Designing a minibinder against a PepSY domain-containing protein

The target is a PepSY domain-containing protein from Edaphobacter.

Target sequence: MTTRCYPIAALILALTLPTFAQEKKIGRSALPPVVEKAVQTETKDATVKGFAEEREHGKIFYEVETVTNGHTRDILFTSDGKIAEIEEEEAFDSLPTNVQTGLRKKASGATIEKVESLSKKGQLVAYEGTIRRNGKSAEIQVGPQGQNLAHEE

Starting binder sequence: QEPSIRRLLRLMRKSRRQFRQLMAQLRRFRRLRRALAEQAQNSSDPDRKRELEELIEEADREMRRLIRQAQQVQQRLRRDMRRLERAERAESQ

The predicted pose of the binder on its target:
Amino acid sequence: MTTRCYPIAALILALTLPTFAQEKKIGRSALPPVVEKAVQTETKDATVKGFAEEREHGKIFYEVETVTNGHTRDILFTSDGKIAEIEEEEAFDSLPTNVQTGLRKKASGATIEKVESLSKKGQLVAYEGTIRRNGKSAEIQVGPQGQNLAHEE
Amino acid sequence: QEPSIRRLLRLMRKSRRQFRQLMAQLRRFRRLRRALAEQAQNSSDPDRKRELEELIEEADREMRRLIRQAQQVQQRLRRDMRRLERAERAESQ
């Protein structure tokens, strides 16, 4: 329950992140050795922001959040140290022209605030935009060539 | 169609990151507002005082905008958590 009459300080105190059991923050020392070695290889030129453990269908994954030159790169590792997913922030103007066109078309006039590439098992599968429409945020996706996707990645 | 569990987890991670960025922006505006209020309190020039009060009002408007955005992220996270719970129950059956 929120009220519009509360002072700014009270409104800020009510802002909290919900927690969920499928993800927990961890330290580097909690990584399996094979995953830690893969992390060293994949993050040698980046600032590591943190690690998390994720559980899906009884399988454990390890996430590394990094920043390089102000842009985020999020890497998901399997428990045996292989890369499952990479999600990386891209400058909109650096995208291929067909991807820019596809994202603008899907945005339908909404502001595109952020774009990320999504790779799975070493293959680019989508570009995802964070859009803002009437003050609300949403996600849109296009394929590697800017095309519509039959299924969300 | 309902997103997969993996996609829900990814969306929730992105929302948590967005929330942290909004909170960092809020903290910066709170520091700015505090500095402006201190300057206004210490000024003896009425025109300067009024100018500083207008800047404080702008900072307050921006903070309320950021709060609304953070609340929307919270609502999205709560919705995605419920979707995740439903998806996990469906797969355990």

Every structure and every effect on binding described here is a computer prediction, not a measurement.

We begin with Met23Ile, in the binder's first helix, and predicted binding is about level with the reference, meaning the best design so far. Methionine rests against the target's Leu15, and so does isoleucine, although binder Leu26 loses touch with target Ile12. Either hydrophobic side chain seems to serve here, and Met23 stays.

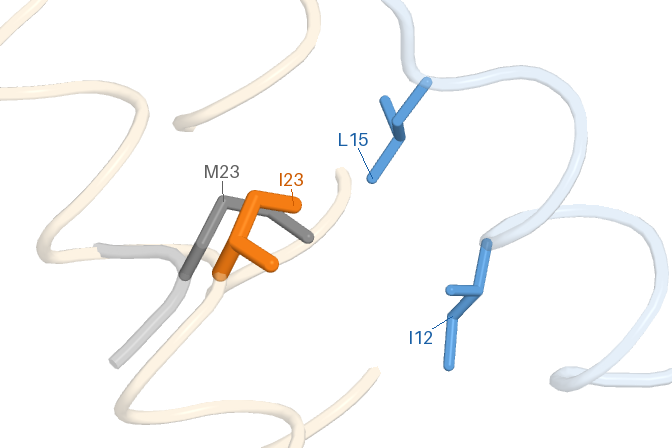
Met23Ile near target Ile12 and Leu15, with the old side chain in gray, the new one in orange and the target's residues in blue. These views use one predicted model apiece and draw its polar contacts as dashes; some don't hold up in repeat predictions, and the text doesn't count them.

For the binder carrying Leu11His and Glu88Asn, predicted association is on par with the reference. In the first helix, His11 keeps leucine's contact with target Glu139 and adds hydrogen bonds to Glu128 and Glu139. In the second helix, Asn88 trades the target's Gln22 for Phe20 and His57. The binder also shifts on the target. These new hydrogen bonds bring no net gain, and neither change is kept.

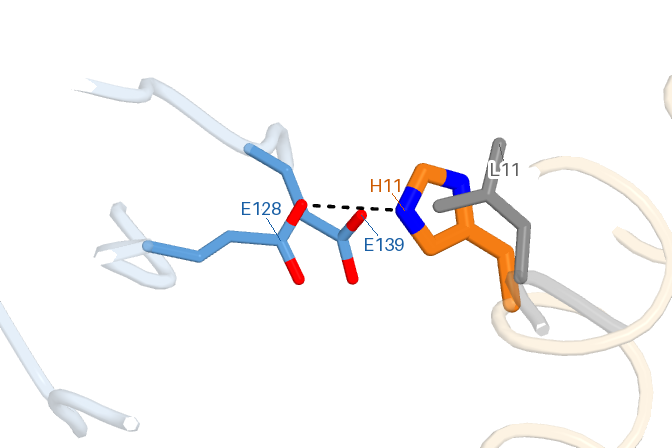
Leu11His with target Glu128 and Glu139.

Next come Leu9Tyr and Arg78Lys, and this variant is predicted to bind more strongly than the reference. Leu9, in the first helix, only grazes the target. The larger tyrosine lies against target Phe20, Glu54 and Glu56 and hydrogen bonds to the backbone of Arg55. In the second helix, Lys78 reaches target Pro18, where arginine has no steady contact. Tyrosine plausibly fills underused space, but we cannot divide the credit. Both changes enter the reference.

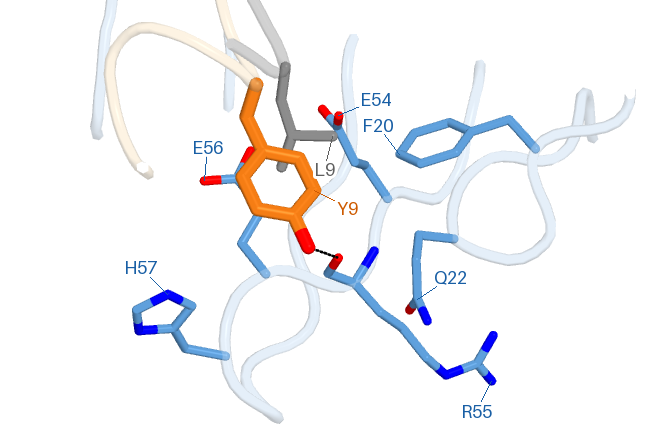
Leu9Tyr with target Phe20, Gln22, Glu54, Arg55, Glu56 and His57.

According to the model, Arg13Leu greatly impairs recognition of the target. From the first helix, Arg13 forms salt bridges with target Glu54, Glu56 and Glu85 and leans on Leu76. Leucine touches Glu23 and Glu54 but has no charge to offer them, and binder Arg17 also loses its bridge to target Glu87. The likely lesson is that this acidic cluster needs a positive partner. We keep Arg13.

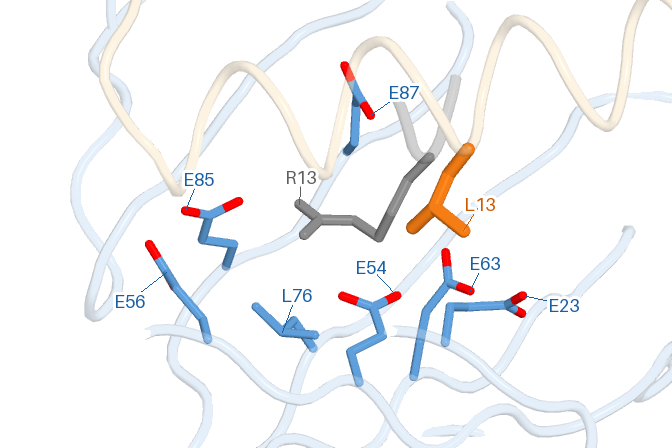
Arg13Leu with target Glu23, Glu54, Glu56, Glu63, Leu76, Glu85 and Glu87.

For Arg6His, early in the first helix, the predicted change in binding is an increase. The arginine gives up a salt bridge with target Glu56, and the histidine merely brushes Glu85. Nearby, though, binder Tyr9 exchanges target Phe20 for His57, hydrogen bonding to its backbone, and binder Arg13 swaps a bridge to Glu54 for one to Glu63. The benefit may come from how these neighbours resettle. His6 joins the reference.

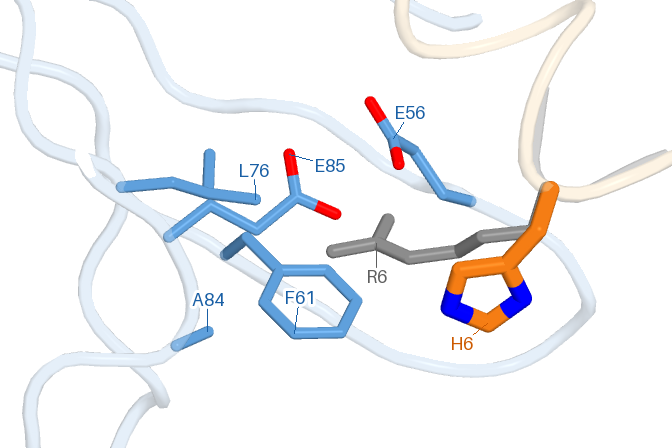
Arg6His with target Glu56, Phe61, Leu76, Ala84 and Glu85.

With Arg7Phe and Gln74Ile on the binder, predicted binding goes down. Arg7, in the first helix, forms salt bridges with target Glu128 and Glu152 and a hydrogen bond to the backbone of Glu153. Phenylalanine stays against Glu152 and Glu153 but can make none of those bonds. In the second helix, Ile74 replaces glutamine's hydrogen bond to the target's Thr16 backbone with simple contact at Leu15 and Thr16. Either loss could matter, and we drop both changes.

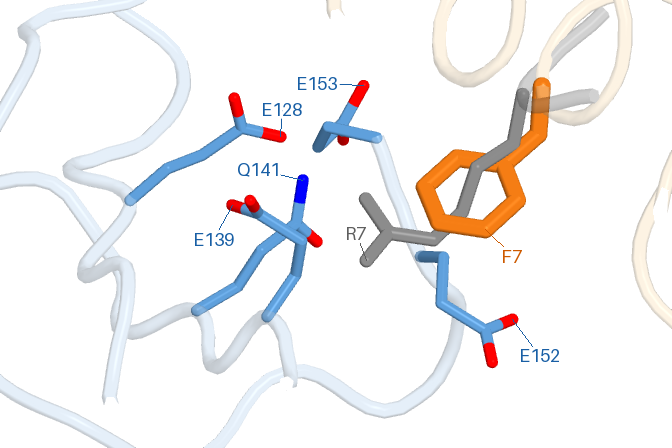
Arg7Phe with target Glu128, Glu139, Gln141, Glu152 and Glu153.

When the second helix carries Gln71Arg and Gln72Glu, the modelled association roughly matches the reference. Position 71 only skims the target near Leu15, with either side chain. Gln72 hydrogen bonds to target Arg132 and the Gly135 backbone, whereas Glu72 lies along Lys136 and hydrogen bonds to Ser137. This looks like an even exchange of polar contacts, and the reference stands.

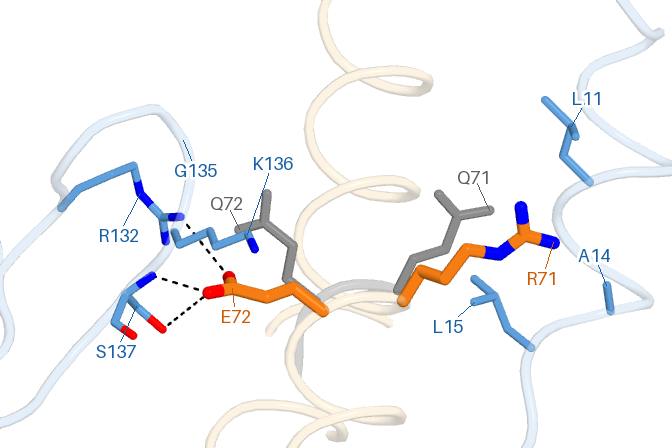
Gln72Glu and Gln71Arg with target Leu11, Ala14, Leu15, Arg132, Gly135, Lys136 and Ser137.

The variant with Phe19Trp and Leu26Met, both in the first helix, is predicted to bind about as strongly as the reference. Tryptophan covers the same target residues as phenylalanine: Leu15, Thr16 and Leu17. Met26 touches target Leu15 where leucine touches Ile12, and binder Met23 loses its own contact with Leu15. This greasy stretch seems to accept different hydrophobic shapes without rewarding extra bulk. Neither change is carried forward.

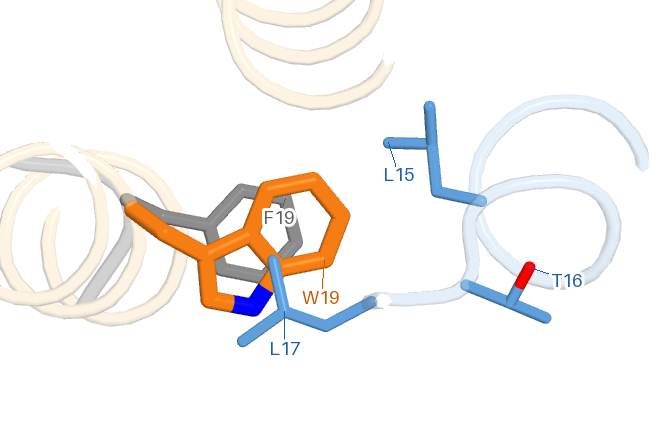
Phe19Trp with target Leu15, Thr16 and Leu17.

Now we take Arg7Phe alone, which the model says probably impairs recognition. Again the salt bridges to target Glu128 and Glu152 disappear, along with the hydrogen bond to the Glu153 backbone, and binder Tyr9 lets go of target His57. So this change is enough to cause a loss without Gln74Ile. An uncharged ring appears to be a poor substitute at the target's acidic tail, and Arg7 stays.

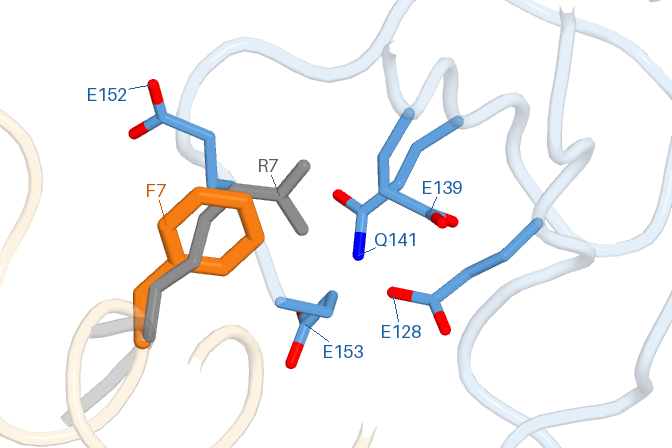
Arg7Phe with target Glu128, Glu139, Gln141, Glu152 and Glu153.

For Gln72Glu together with Met81His, both in the second helix, the prediction is an increase in binding. Glu72 again leaves target Arg132 and Gly135 for Lys136 and Ser137, while His81 sits against target Phe20, as methionine does. Elsewhere, binder Met12 gains target Gln22, binder Arg16 trades Phe20 for Thr19, and binder Arg13 adds a bridge to Glu87. The earlier tie involving Glu72 hints that His81 matters, but neither is tested alone here. Both enter the reference.

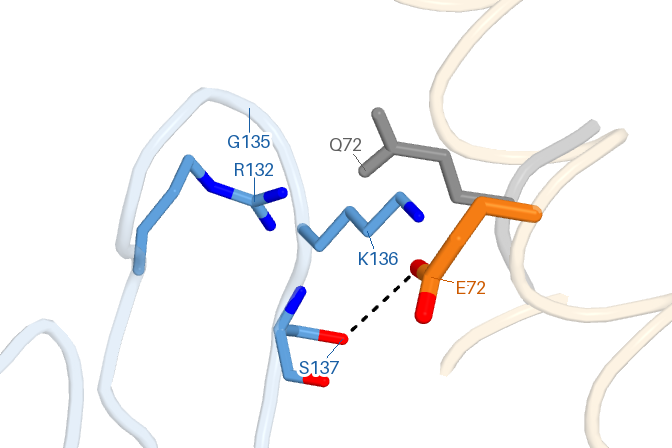
Gln72Glu with target Arg132, Gly135, Lys136 and Ser137.

With Ile5Pro and Leu26Glu in the first helix, computed binding falls. Position 5 still touches target His57, and position 26 still touches Ile12, so these contacts do not explain the result. Proline can disturb a helix, and glutamate puts a charge beside a hydrophobic side chain. Either could be responsible, and we keep neither.

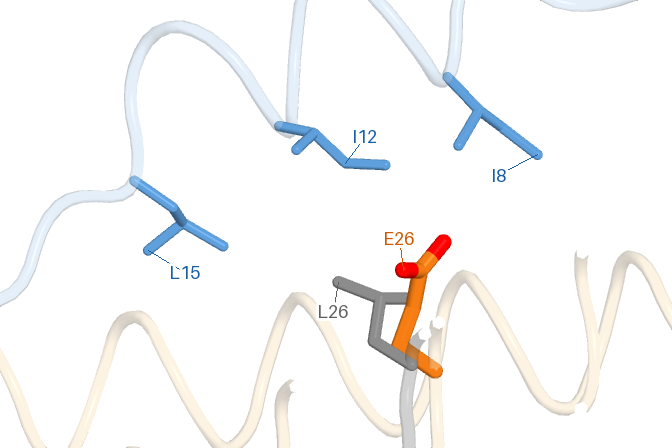
Leu26Glu with target Ile8, Ile12 and Leu15.

For the binder carrying His81Leu, association is predicted to be less favorable than for the reference. Leucine meets target Phe20 just as histidine does, but binder Tyr9 loses target His57 and binder Met12 loses Gln22. Since methionine also makes the Phe20 contact, simply touching that ring seems insufficient. Histidine's flat, polar ring may better support the surrounding arrangement, and it stays.

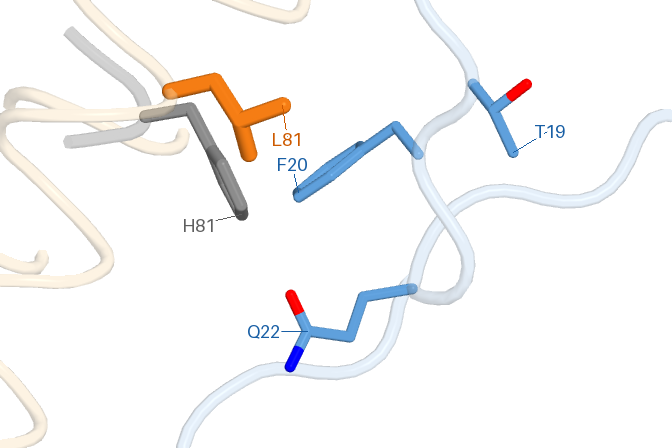
His81Leu with target Thr19, Phe20 and Gln22.

We turn to Leu26Ile with Glu91Asn, a variant expected to bind less strongly than the reference. Ile26 preserves leucine's contact with target Ile12. At the end of the second helix, Glu91 hydrogen bonds to target His57, which the shorter, neutral asparagine hardly reaches. Binder Arg16 also loses its hydrogen bond to target Gln22. The contacts point toward position 91, though this pair alone cannot settle it. Neither change is kept.

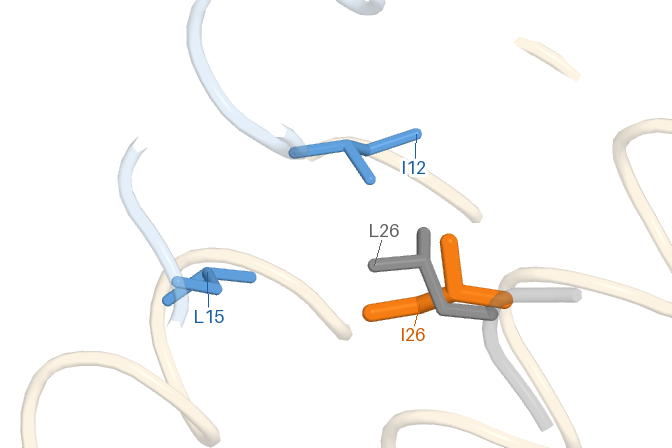
Leu26Ile with target Ile12 and Leu15.

On its own, Leu26Ile probably leaves recognition intact, according to the model. Isoleucine rests on target Ile12 as leucine does, and the other contacts hold. That suggests the previous loss comes mainly from Glu91Asn. With nothing gained, Leu26 remains.

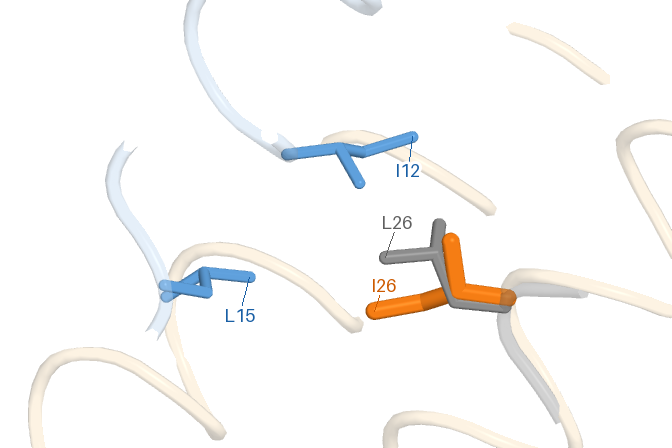
Leu26Ile with target Ile12 and Leu15.

For Tyr9Asn with Ala70Arg, the predicted change in binding is a large decrease. Tyr9 spans target Gln22, Glu56 and His57 and hydrogen bonds to the His57 backbone, while the small asparagine keeps only Glu56. In the second helix, Ala70 sits against target Leu15, whereas arginine touches Ala14 and hydrogen bonds to its backbone. Losing the ring fits the earlier gain with tyrosine, but a bulky charge beside the hydrophobic stretch may also hurt. We drop both.

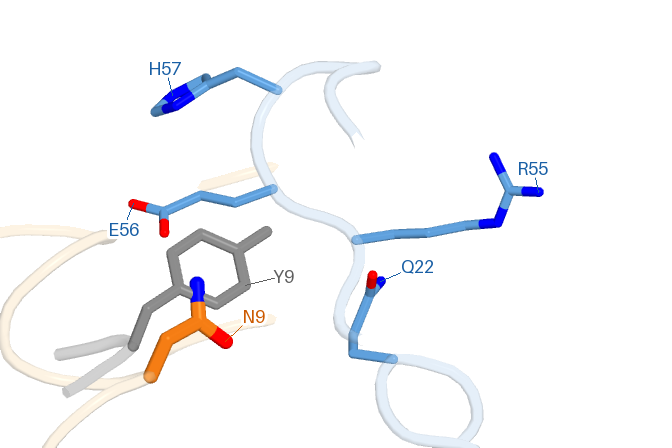
Tyr9Asn with target Gln22, Arg55, Glu56 and His57.

With Arg16His in the first helix, predicted binding drops sharply. Arg16 lies along target Leu17 and Thr19, hydrogen bonds to Gln22, and forms salt bridges with Glu23 and Glu54. Histidine, shorter and mostly uncharged, only touches Glu23, and binder Tyr9 loses target His57 as well. This position appears to need both the reach and the charge of arginine, which we retain.

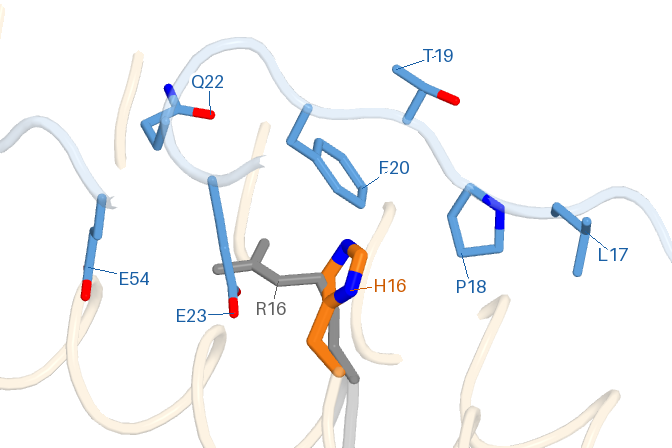
Arg16His with target Leu17, Pro18, Thr19, Phe20, Gln22, Glu23 and Glu54.

For the binder with Asp60Tyr and Glu91His in its second helix, predicted association is weaker than for the reference. Tyrosine contacts target Ile8, as aspartate does, and finds no new partner. His91 loses glutamate's hydrogen bond and scarcely meets target His57. That echoes Glu91Asn, although Tyr60 may share the blame. Neither change is kept.

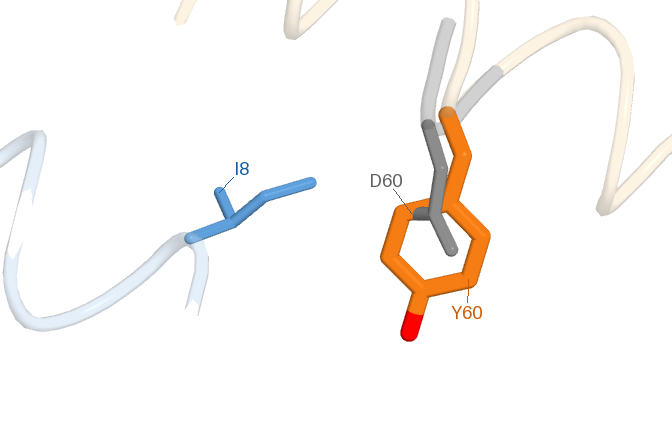
Asp60Tyr with target Ile8.

The best design overall therefore carries Arg6His, Leu9Tyr, Gln72Glu, Arg78Lys and Met81His. It is predicted to bind far better than the starting design, and its interface is modelled with confidence.

Final binder sequence: QEPSIHRLYRLMRKSRRQFRQLMAQLRRFRRLRRALAEQAQNSSDPDRKRELEELIEEADREMRRLIRQAQEVQQRLKRDHRRLERAERAESQ

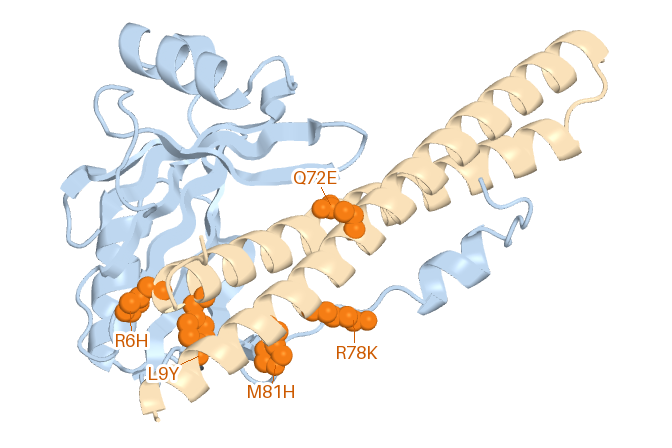
The whole final complex, with the target in pale blue, the binder in pale orange and the side chains that differ from the start as orange spheres.

So what does this target want? Above all, the predictions favor long, positively charged side chains on the binder's first helix, facing the target's many glutamates. Arg13 and Arg16 are the clearest cases, followed by Arg7. Binder Arg10, Lys14, Arg17 and Arg20 also form salt bridges, though none is varied here. Position 6 is the exception, where histidine does better than arginine.

Around target Phe20, Gln22 and His57, the predictions favor a large aromatic that can hydrogen bond at binder position 9, histidine over leucine at 81, and a glutamate that reaches His57 at 91. The evidence for positions 9 and 91 comes from paired changes, and Glu72 and Lys78 have no separately demonstrated benefit.

Against the target's hydrophobic stretch from Ile8 to Leu17, binder positions 19, 23 and 26 tolerate swaps among hydrophobic side chains, with no predicted gain. The predictions argue against stripping charge from positions 7, 13 and 16 and, less firmly, against shrinking Tyr9, replacing Glu91, putting proline at 5, or placing charges at 26 and 70.